A two-helix minibinder against a helix-turn-helix protein

The surface covered by the binder spanned several helices and loops of a helix-turn-helix domain-containing protein from Paenibacillaceae. It offered leucine, proline, methionine and tyrosine side chains, interspersed with charged groups.

Target sequence: MQTLGERIKSLREQNNLTQKDLAAKAEMSVAQLSRYETNDRKPDPESLRKIVDALDTNADYLLGRTQDPSPSGEKGSNMSFFGGPEAYTADEIAMMEAALKAYREQKKKLLGGDEPK

Starting binder, 64 residues: SEAELIRQLERLIVLGIYMLFALLDMRRKSRSRRQRRRLSRLIREQTSETYDALDDLIRRRAAA

A model of the two together, with the target as the first chain:
């Protein structure tokens, strides 16, 4: 069974990078990267994004859903779609908030969160 | 079934991670301090939601 940290380490080694090399590329300390690889801490979202970008990989691979570490689709294409050239409107932020609320409801249904508490 | 639950949970976690990446991009491009603070709160909340689900997934796969 491979954890997130074990997959990060495996892909780093496949790319012939030391922890020092990857930490520098991902703009974090070696100590931070080591904790992520040993599963002592989960990466915050910015750190996870930097690791994904530095390893040129995708979230599906890091979660063990695929054996293909290749980037999902074209590199940066999903981010370009969301990351238009200017600031986001209030409506776009509101749509994201609604999506996050829907995410929490779906998670509750999957994990039995219908129970009164 | 348990297998179907695991597959749906996997998809939910991947979605949560990509939503977090989109939120980071939204915050980076925001010109409003108030919007950045709001986005930072959403990021913290969604991080917890996503990683709690990941911990649950790992437990379920280990038990299966």
């Amino acid at each position: 069974m491979q954890t997130l940290g074990e997959r990060i380490k495996s892909l780093r080694e496949q790319n012939n990078l030391t922890q020092k090399d990857l930490a520098a590329k991902a703009e974090m300390s070696v100590a931070q990267l080591s904790r992520y690889e040993t599963n002592d801490r989960k990466p915050d979202p910015e750190s996870l994004r930097k690791i994904v970008d530095a390893l040129d990989t995708n979230a599906d691979y890091l979660l063990g859903r695929t054996q293909d570490p290749s980037p999902s689709g074209e590199k940066g294409s999903n981010m370009s779609f969301f990351g238009g050239p200017e600031a986001y409107t209030a409506d776009e932020i509101a749509m994201m908030e609604a999506a996050l609320k829907a995410y929490r409801e779906q998670k509750k249904k999957l994990l039995g969160g219908d129970e009164p508490k | 079934s348990e297998a179907e639950l695991i597959r749906q949970l996997e998809r939910l976690i991947v979605l949560g991670i990509y939503m977090l990446f989109a939120l980071l991009d939204m915050r980076r491009k925001s010109r409003s301090r108030r919007q950045r603070r709001r986005l930072s709160r959403l990021i913290r909340e969604q991080t917890s939601e996503t990683y709690d689900a990941l911990d649950d997934l790992i437990r379920r796969r280990a038990a299966a």

All structures and effects were computed rather than measured, with each effect judged by comparing predicted interfaces. Each step made substitutions in the parent sequence, meaning the best binder up to that point.

The first step combined Gln46→Arg and Tyr51→Arg in the binder's second helix, and the variant ranked far lower. Gln46 had rested against target Leu100 and Tyr103, while Tyr51 had contacted target Lys42 and Pro43 and hydrogen-bonded to the Pro43 backbone. The variant could not be placed reliably on the target, and this step could not apportion the blame.

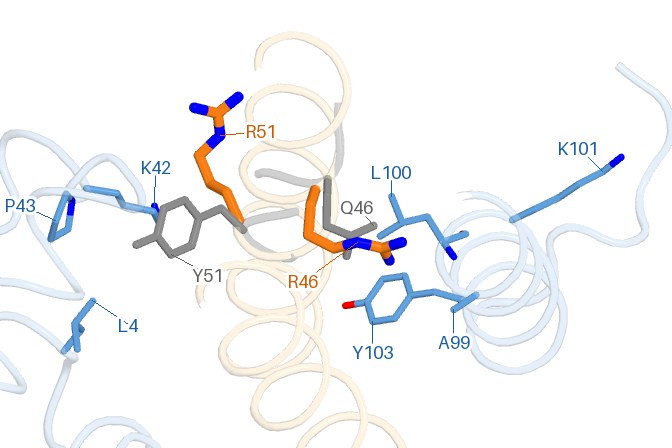
Gln46→Arg and Tyr51→Arg laid onto the parent's pose near target Lys42, Pro43, Leu100 and Tyr103, with old side chains gray, new ones orange and target residues blue. Each close-up shows one of several predicted models, with close polar atoms joined by dashes; the text follows the consensus of the predictions, so the two can differ.

Leu54→Trp, in the same helix, had a positive predicted effect. Leucine had reached only target Leu63, whereas tryptophan also met Leu4, Lys42 and Leu48. The broad indole ring probably filled a largely hydrophobic site more completely. Trp54 entered the parent sequence.

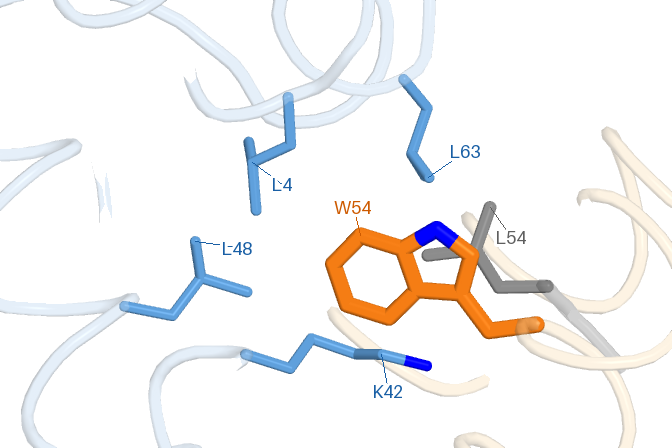
Leu54→Trp among target Leu4, Lys42, Leu48 and Leu63.

Near the binder's C-terminus, Arg60→Lys ranked lower. Both cationic side chains only grazed target Leu111, so the local contacts did not explain the result. Arginine stayed.

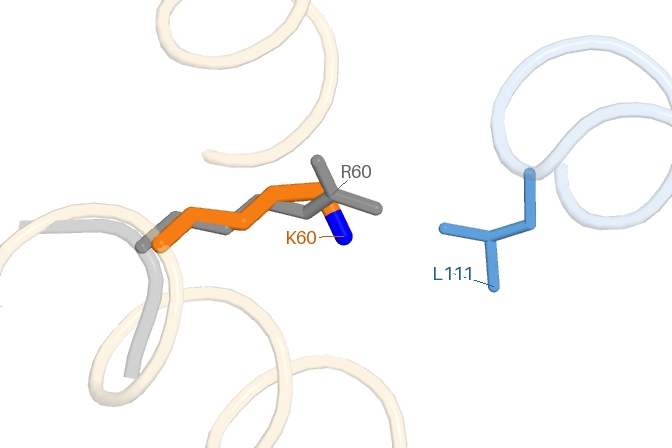
Arg60→Lys beside target Leu111.

Asp56→Glu, in the second helix, left the ranking essentially unchanged. Aspartate had lain near the like charge of target Glu115, while the longer glutamate leaned on target Leu111. Binder Asp52 also gained a salt bridge to target Lys107, but these apparent gains brought no net advantage, and the substitution was not kept.

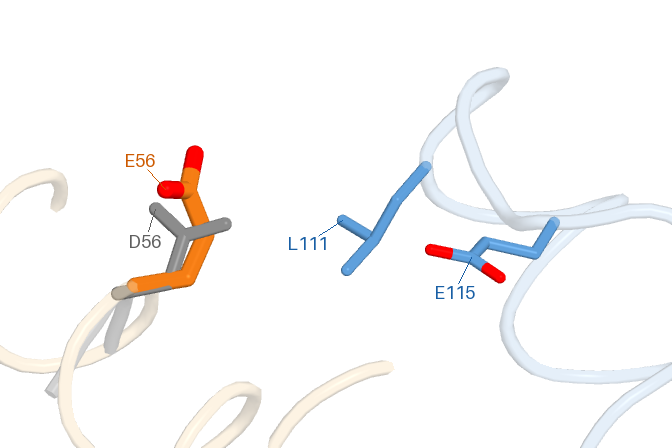
Asp56→Glu with target Leu111 and Glu115.

In the first helix, the predicted effect of Val14→Thr was neutral. Valine had touched target Asp60, Leu63 and Arg65. Threonine, similar in shape but polar, kept the Arg65 contact and hydrogen-bonded to Asp60, while binder Tyr18 lost its hydrogen bond to the backbone of target Ala59. Gains and losses may have cancelled, and valine remained.

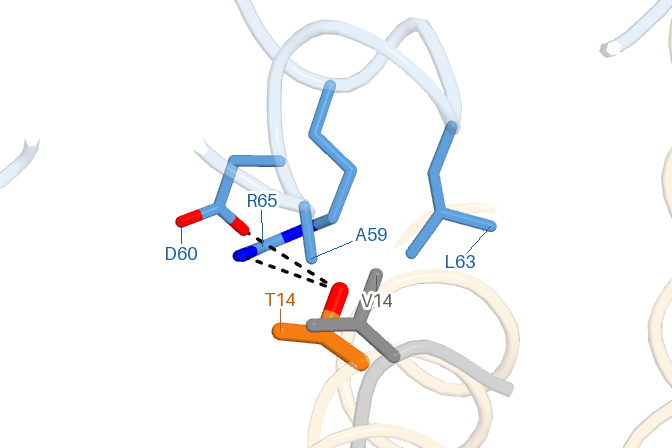
Val14→Thr near target Ala59, Asp60, Leu63 and Arg65.

With Arg11→Gly, the design was expected to be a weaker binder. Arginine had sat close to the like charge of target Arg65, which glycine scarcely reached. Any relief of repulsion was perhaps outweighed by placing a flexible residue within the first helix. The parent sequence stood.

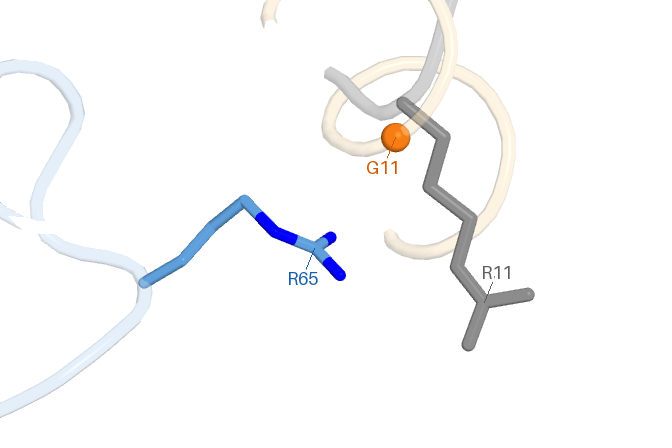
Arg11→Gly beside target Arg65.

Gly16→Leu, midway along the first helix, ranked far lower. Glycine had made little contact with target Tyr103, and leucine lay directly against it. However, binder Leu12 lost its backbone hydrogen bond to that tyrosine, and binder Gln46 lost contact with it too. The added bulk apparently disturbed the seating of the ring.

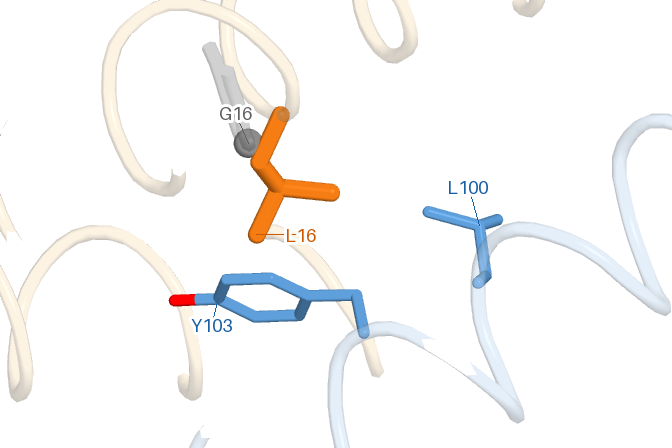
Gly16→Leu with target Leu100 and Tyr103.

The next step paired Leu42→Met with Ile58→Asp in the second helix, and the result was expected to be a stronger binder. Methionine retained leucine's contacts with target Glu97 and Leu100, and its flexible chain also reached Ile93 and Met96. Aspartate formed a salt bridge with target Lys42, which isoleucine had only brushed. Either substitution or both could have been responsible, and both were carried forward.

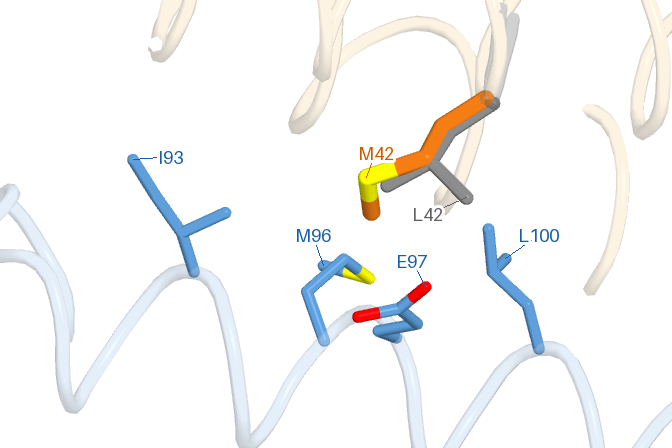
Leu42→Met among target Ile93, Met96, Glu97 and Leu100.

For Lys29→Arg, at the end of the first helix, the predicted effect was strongly negative. Lysine had lain against target Tyr88, but the arginine variant yielded no trustworthy arrangement of the complex. Since the charge was conserved, the larger guanidinium group may have been at fault, although no contacts were available to confirm this.

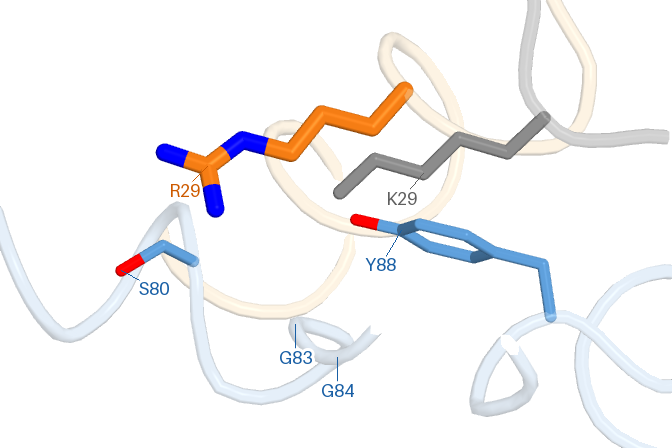
Lys29→Arg laid onto the parent's pose near target Ser80, Gly83, Gly84 and Tyr88.

Gln46→Tyr ranked about level with the parent sequence and was not adopted. Tyrosine kept glutamine's contacts with target Leu100 and Tyr103 and added hydrogen bonds to the target backbone at Met96 and Leu100. Meanwhile, binder Met19 lost its contacts with target Ala99, Leu100 and Tyr103, suggesting that one residue had gained at another's expense.

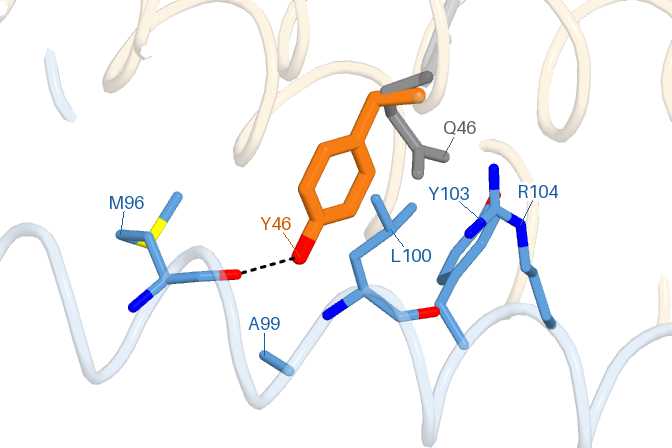
Gln46→Tyr with target Met96, Ala99, Leu100, Tyr103 and Arg104.

Gly16→Val was expected to give a much weaker binder. Like leucine before it, valine pressed on target Tyr103 where glycine had left room, and the hydrogen bond from the binder's Leu12 backbone to that tyrosine again disappeared. Binder Leu15 also lost contact with it. Together, the two variants suggested that the space beside Gly16 was itself part of the fit.

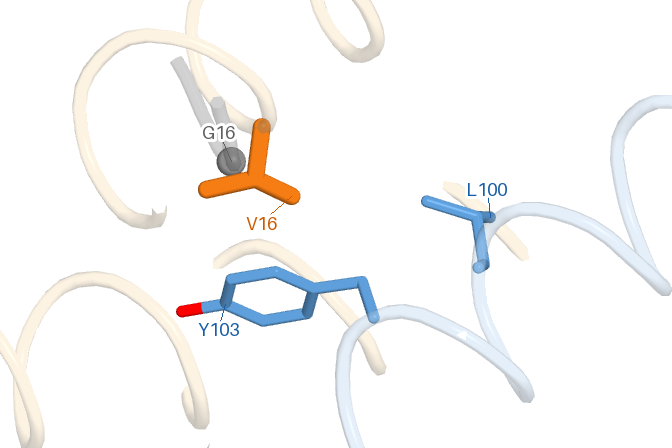
Gly16→Val with target Leu100 and Tyr103.

The reversion Trp54→Leu ranked lower. Leucine held on to target Lys42 and Leu63 but fell short of Leu4 and Leu48, and the salt bridge from binder Asp58 to target Lys42 was lost. This supported the value of a large side chain here, and tryptophan was retained.

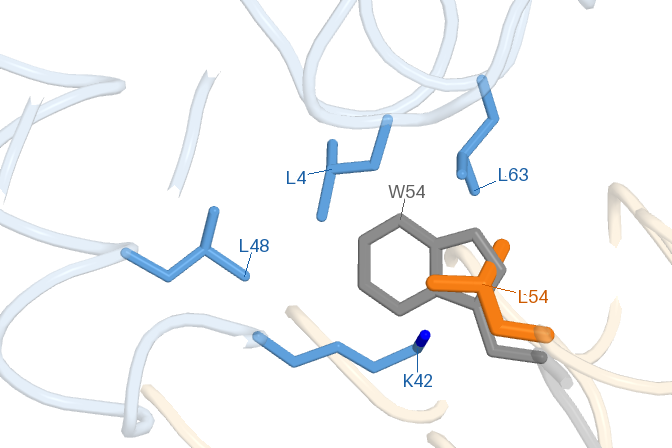
Trp54→Leu among target Leu4, Lys42, Leu48 and Leu63.

Early in the first helix, Gln8→Asn had a large negative predicted effect. Glutamine had rested on target Leu110, whereas the variant had no dependable binding geometry. Asparagine is one methylene shorter and less suited to helices, which may have contributed, but the single original contact did not explain so large a fall.

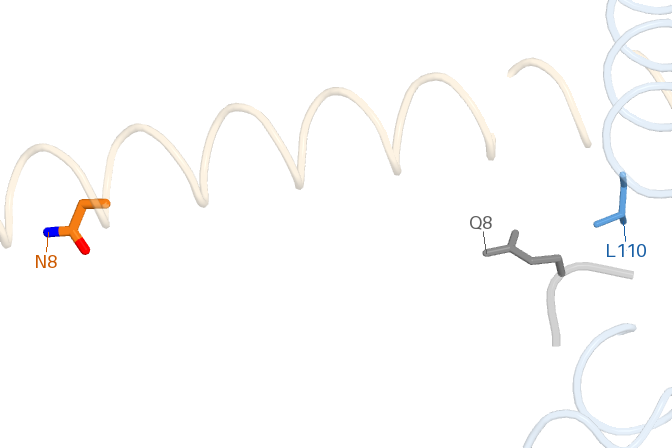
Gln8→Asn laid onto the parent's pose beside target Leu110.

Gln46→Arg, now made alone, ranked far lower. Once more the complex could not be modelled with confidence, so this substitution was damaging even without Tyr51→Arg. Because bulky tyrosine had been tolerated in place of glutamine, the likelier problem was a positive charge against target Leu100 and Tyr103, near Arg104.

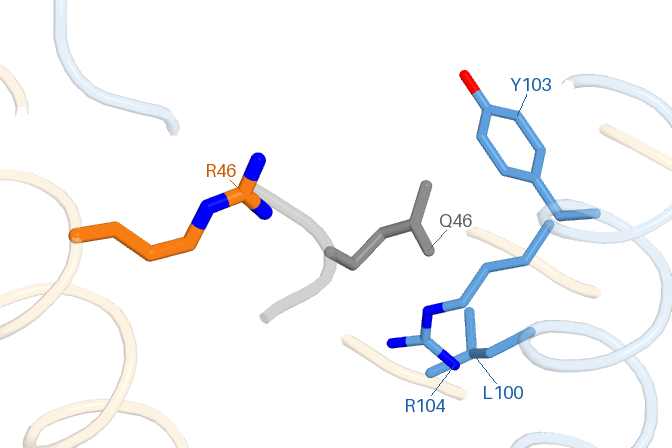
Gln46→Arg laid onto the parent's pose near target Leu100, Tyr103 and Arg104.

Leu15→Lys, in the first helix, ranked higher. Lysine preserved leucine's contact with target Tyr103 and added a hydrogen bond to target Gln106, while binder Glu49 also came against the tyrosine. The lysine's methylene chain probably stood in for leucine as its amino group reached a polar partner. Lys15 joined the parent sequence.

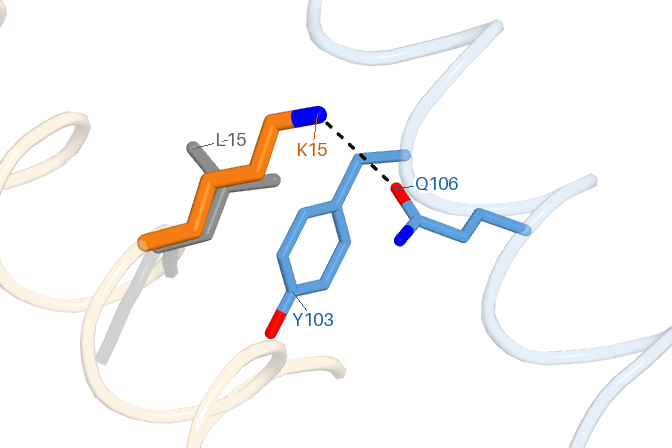
Leu15→Lys with target Tyr103 and Gln106.

Ile13→Val, in the same helix, made no appreciable difference to the ranking. Both branched side chains contacted target Leu63, so isoleucine's extra carbon seemed dispensable. The parent sequence kept Ile13.

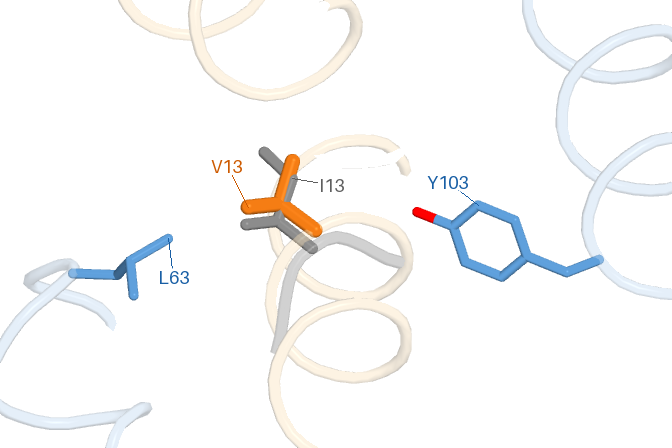
Ile13→Val near target Leu63 and Tyr103.

Farther along that helix, Leu23→Tyr had a neutral predicted effect and was not kept. Leucine had touched target Met96 and Leu100. Tyrosine retained only Met96 but hydrogen-bonded to its backbone, and binder Met19 also lost target Leu100. New polar interactions may have balanced the lost hydrophobic contact.

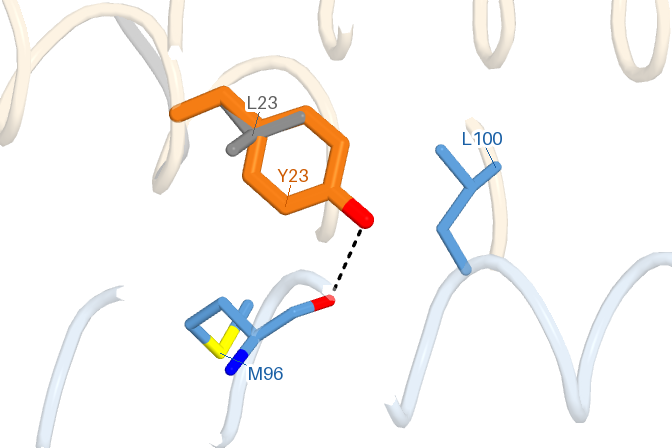
Leu23→Tyr with target Met96 and Leu100.

The best design overall carried Leu15→Lys, Leu42→Met, Leu54→Trp and Ile58→Asp. It ranked far higher than the start, and its interface was predicted with confidence.

Final sequence: SEAELIRQLERLIVKGIYMLFALLDMRRKSRSRRQRRRLSRMIREQTSETYDAWDDLDRRRAAA

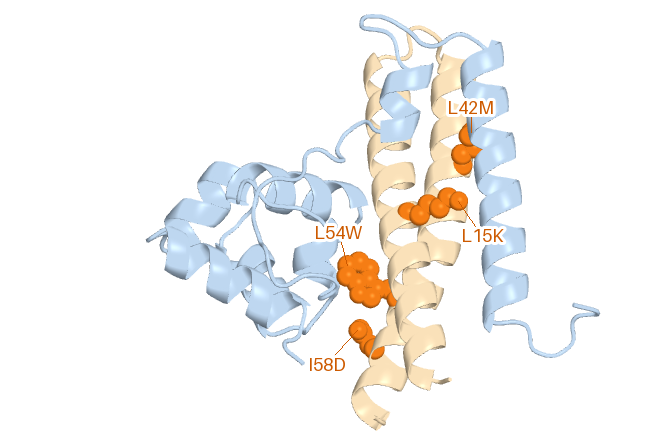
The whole final complex, with the target pale blue, the binder pale orange and side chains that differ from the start as orange spheres.

The predictions favored a binder that covered two largely hydrophobic regions. Around target Leu48 and Leu63, binder Ile13, Val14, Ile17 and Phe21 supplied nonpolar contact, and a large aromatic residue at position 54 was preferred to leucine. Along the target stretch from Ile93 to Leu111, binder Leu9, Leu12, Met19, Leu23 and Met42 did similar work. Polar groups were favored where they found partners: lysine at position 15 with target Gln106, and aspartate at 58 with target Lys42, although the latter was introduced only together with Met42.

The predictions also favored leaving room for target Tyr103, with glycine at binder position 16 and an uncharged glutamine or tyrosine at 46. Valine at 13, threonine at 14, tyrosine at 23 and glutamate at 56 were tolerated. The changes to avoid were branched bulk at 16, arginine at 46 and glycine at 11, along with the seemingly conservative Gln8→Asn, Lys29→Arg and Arg60→Lys.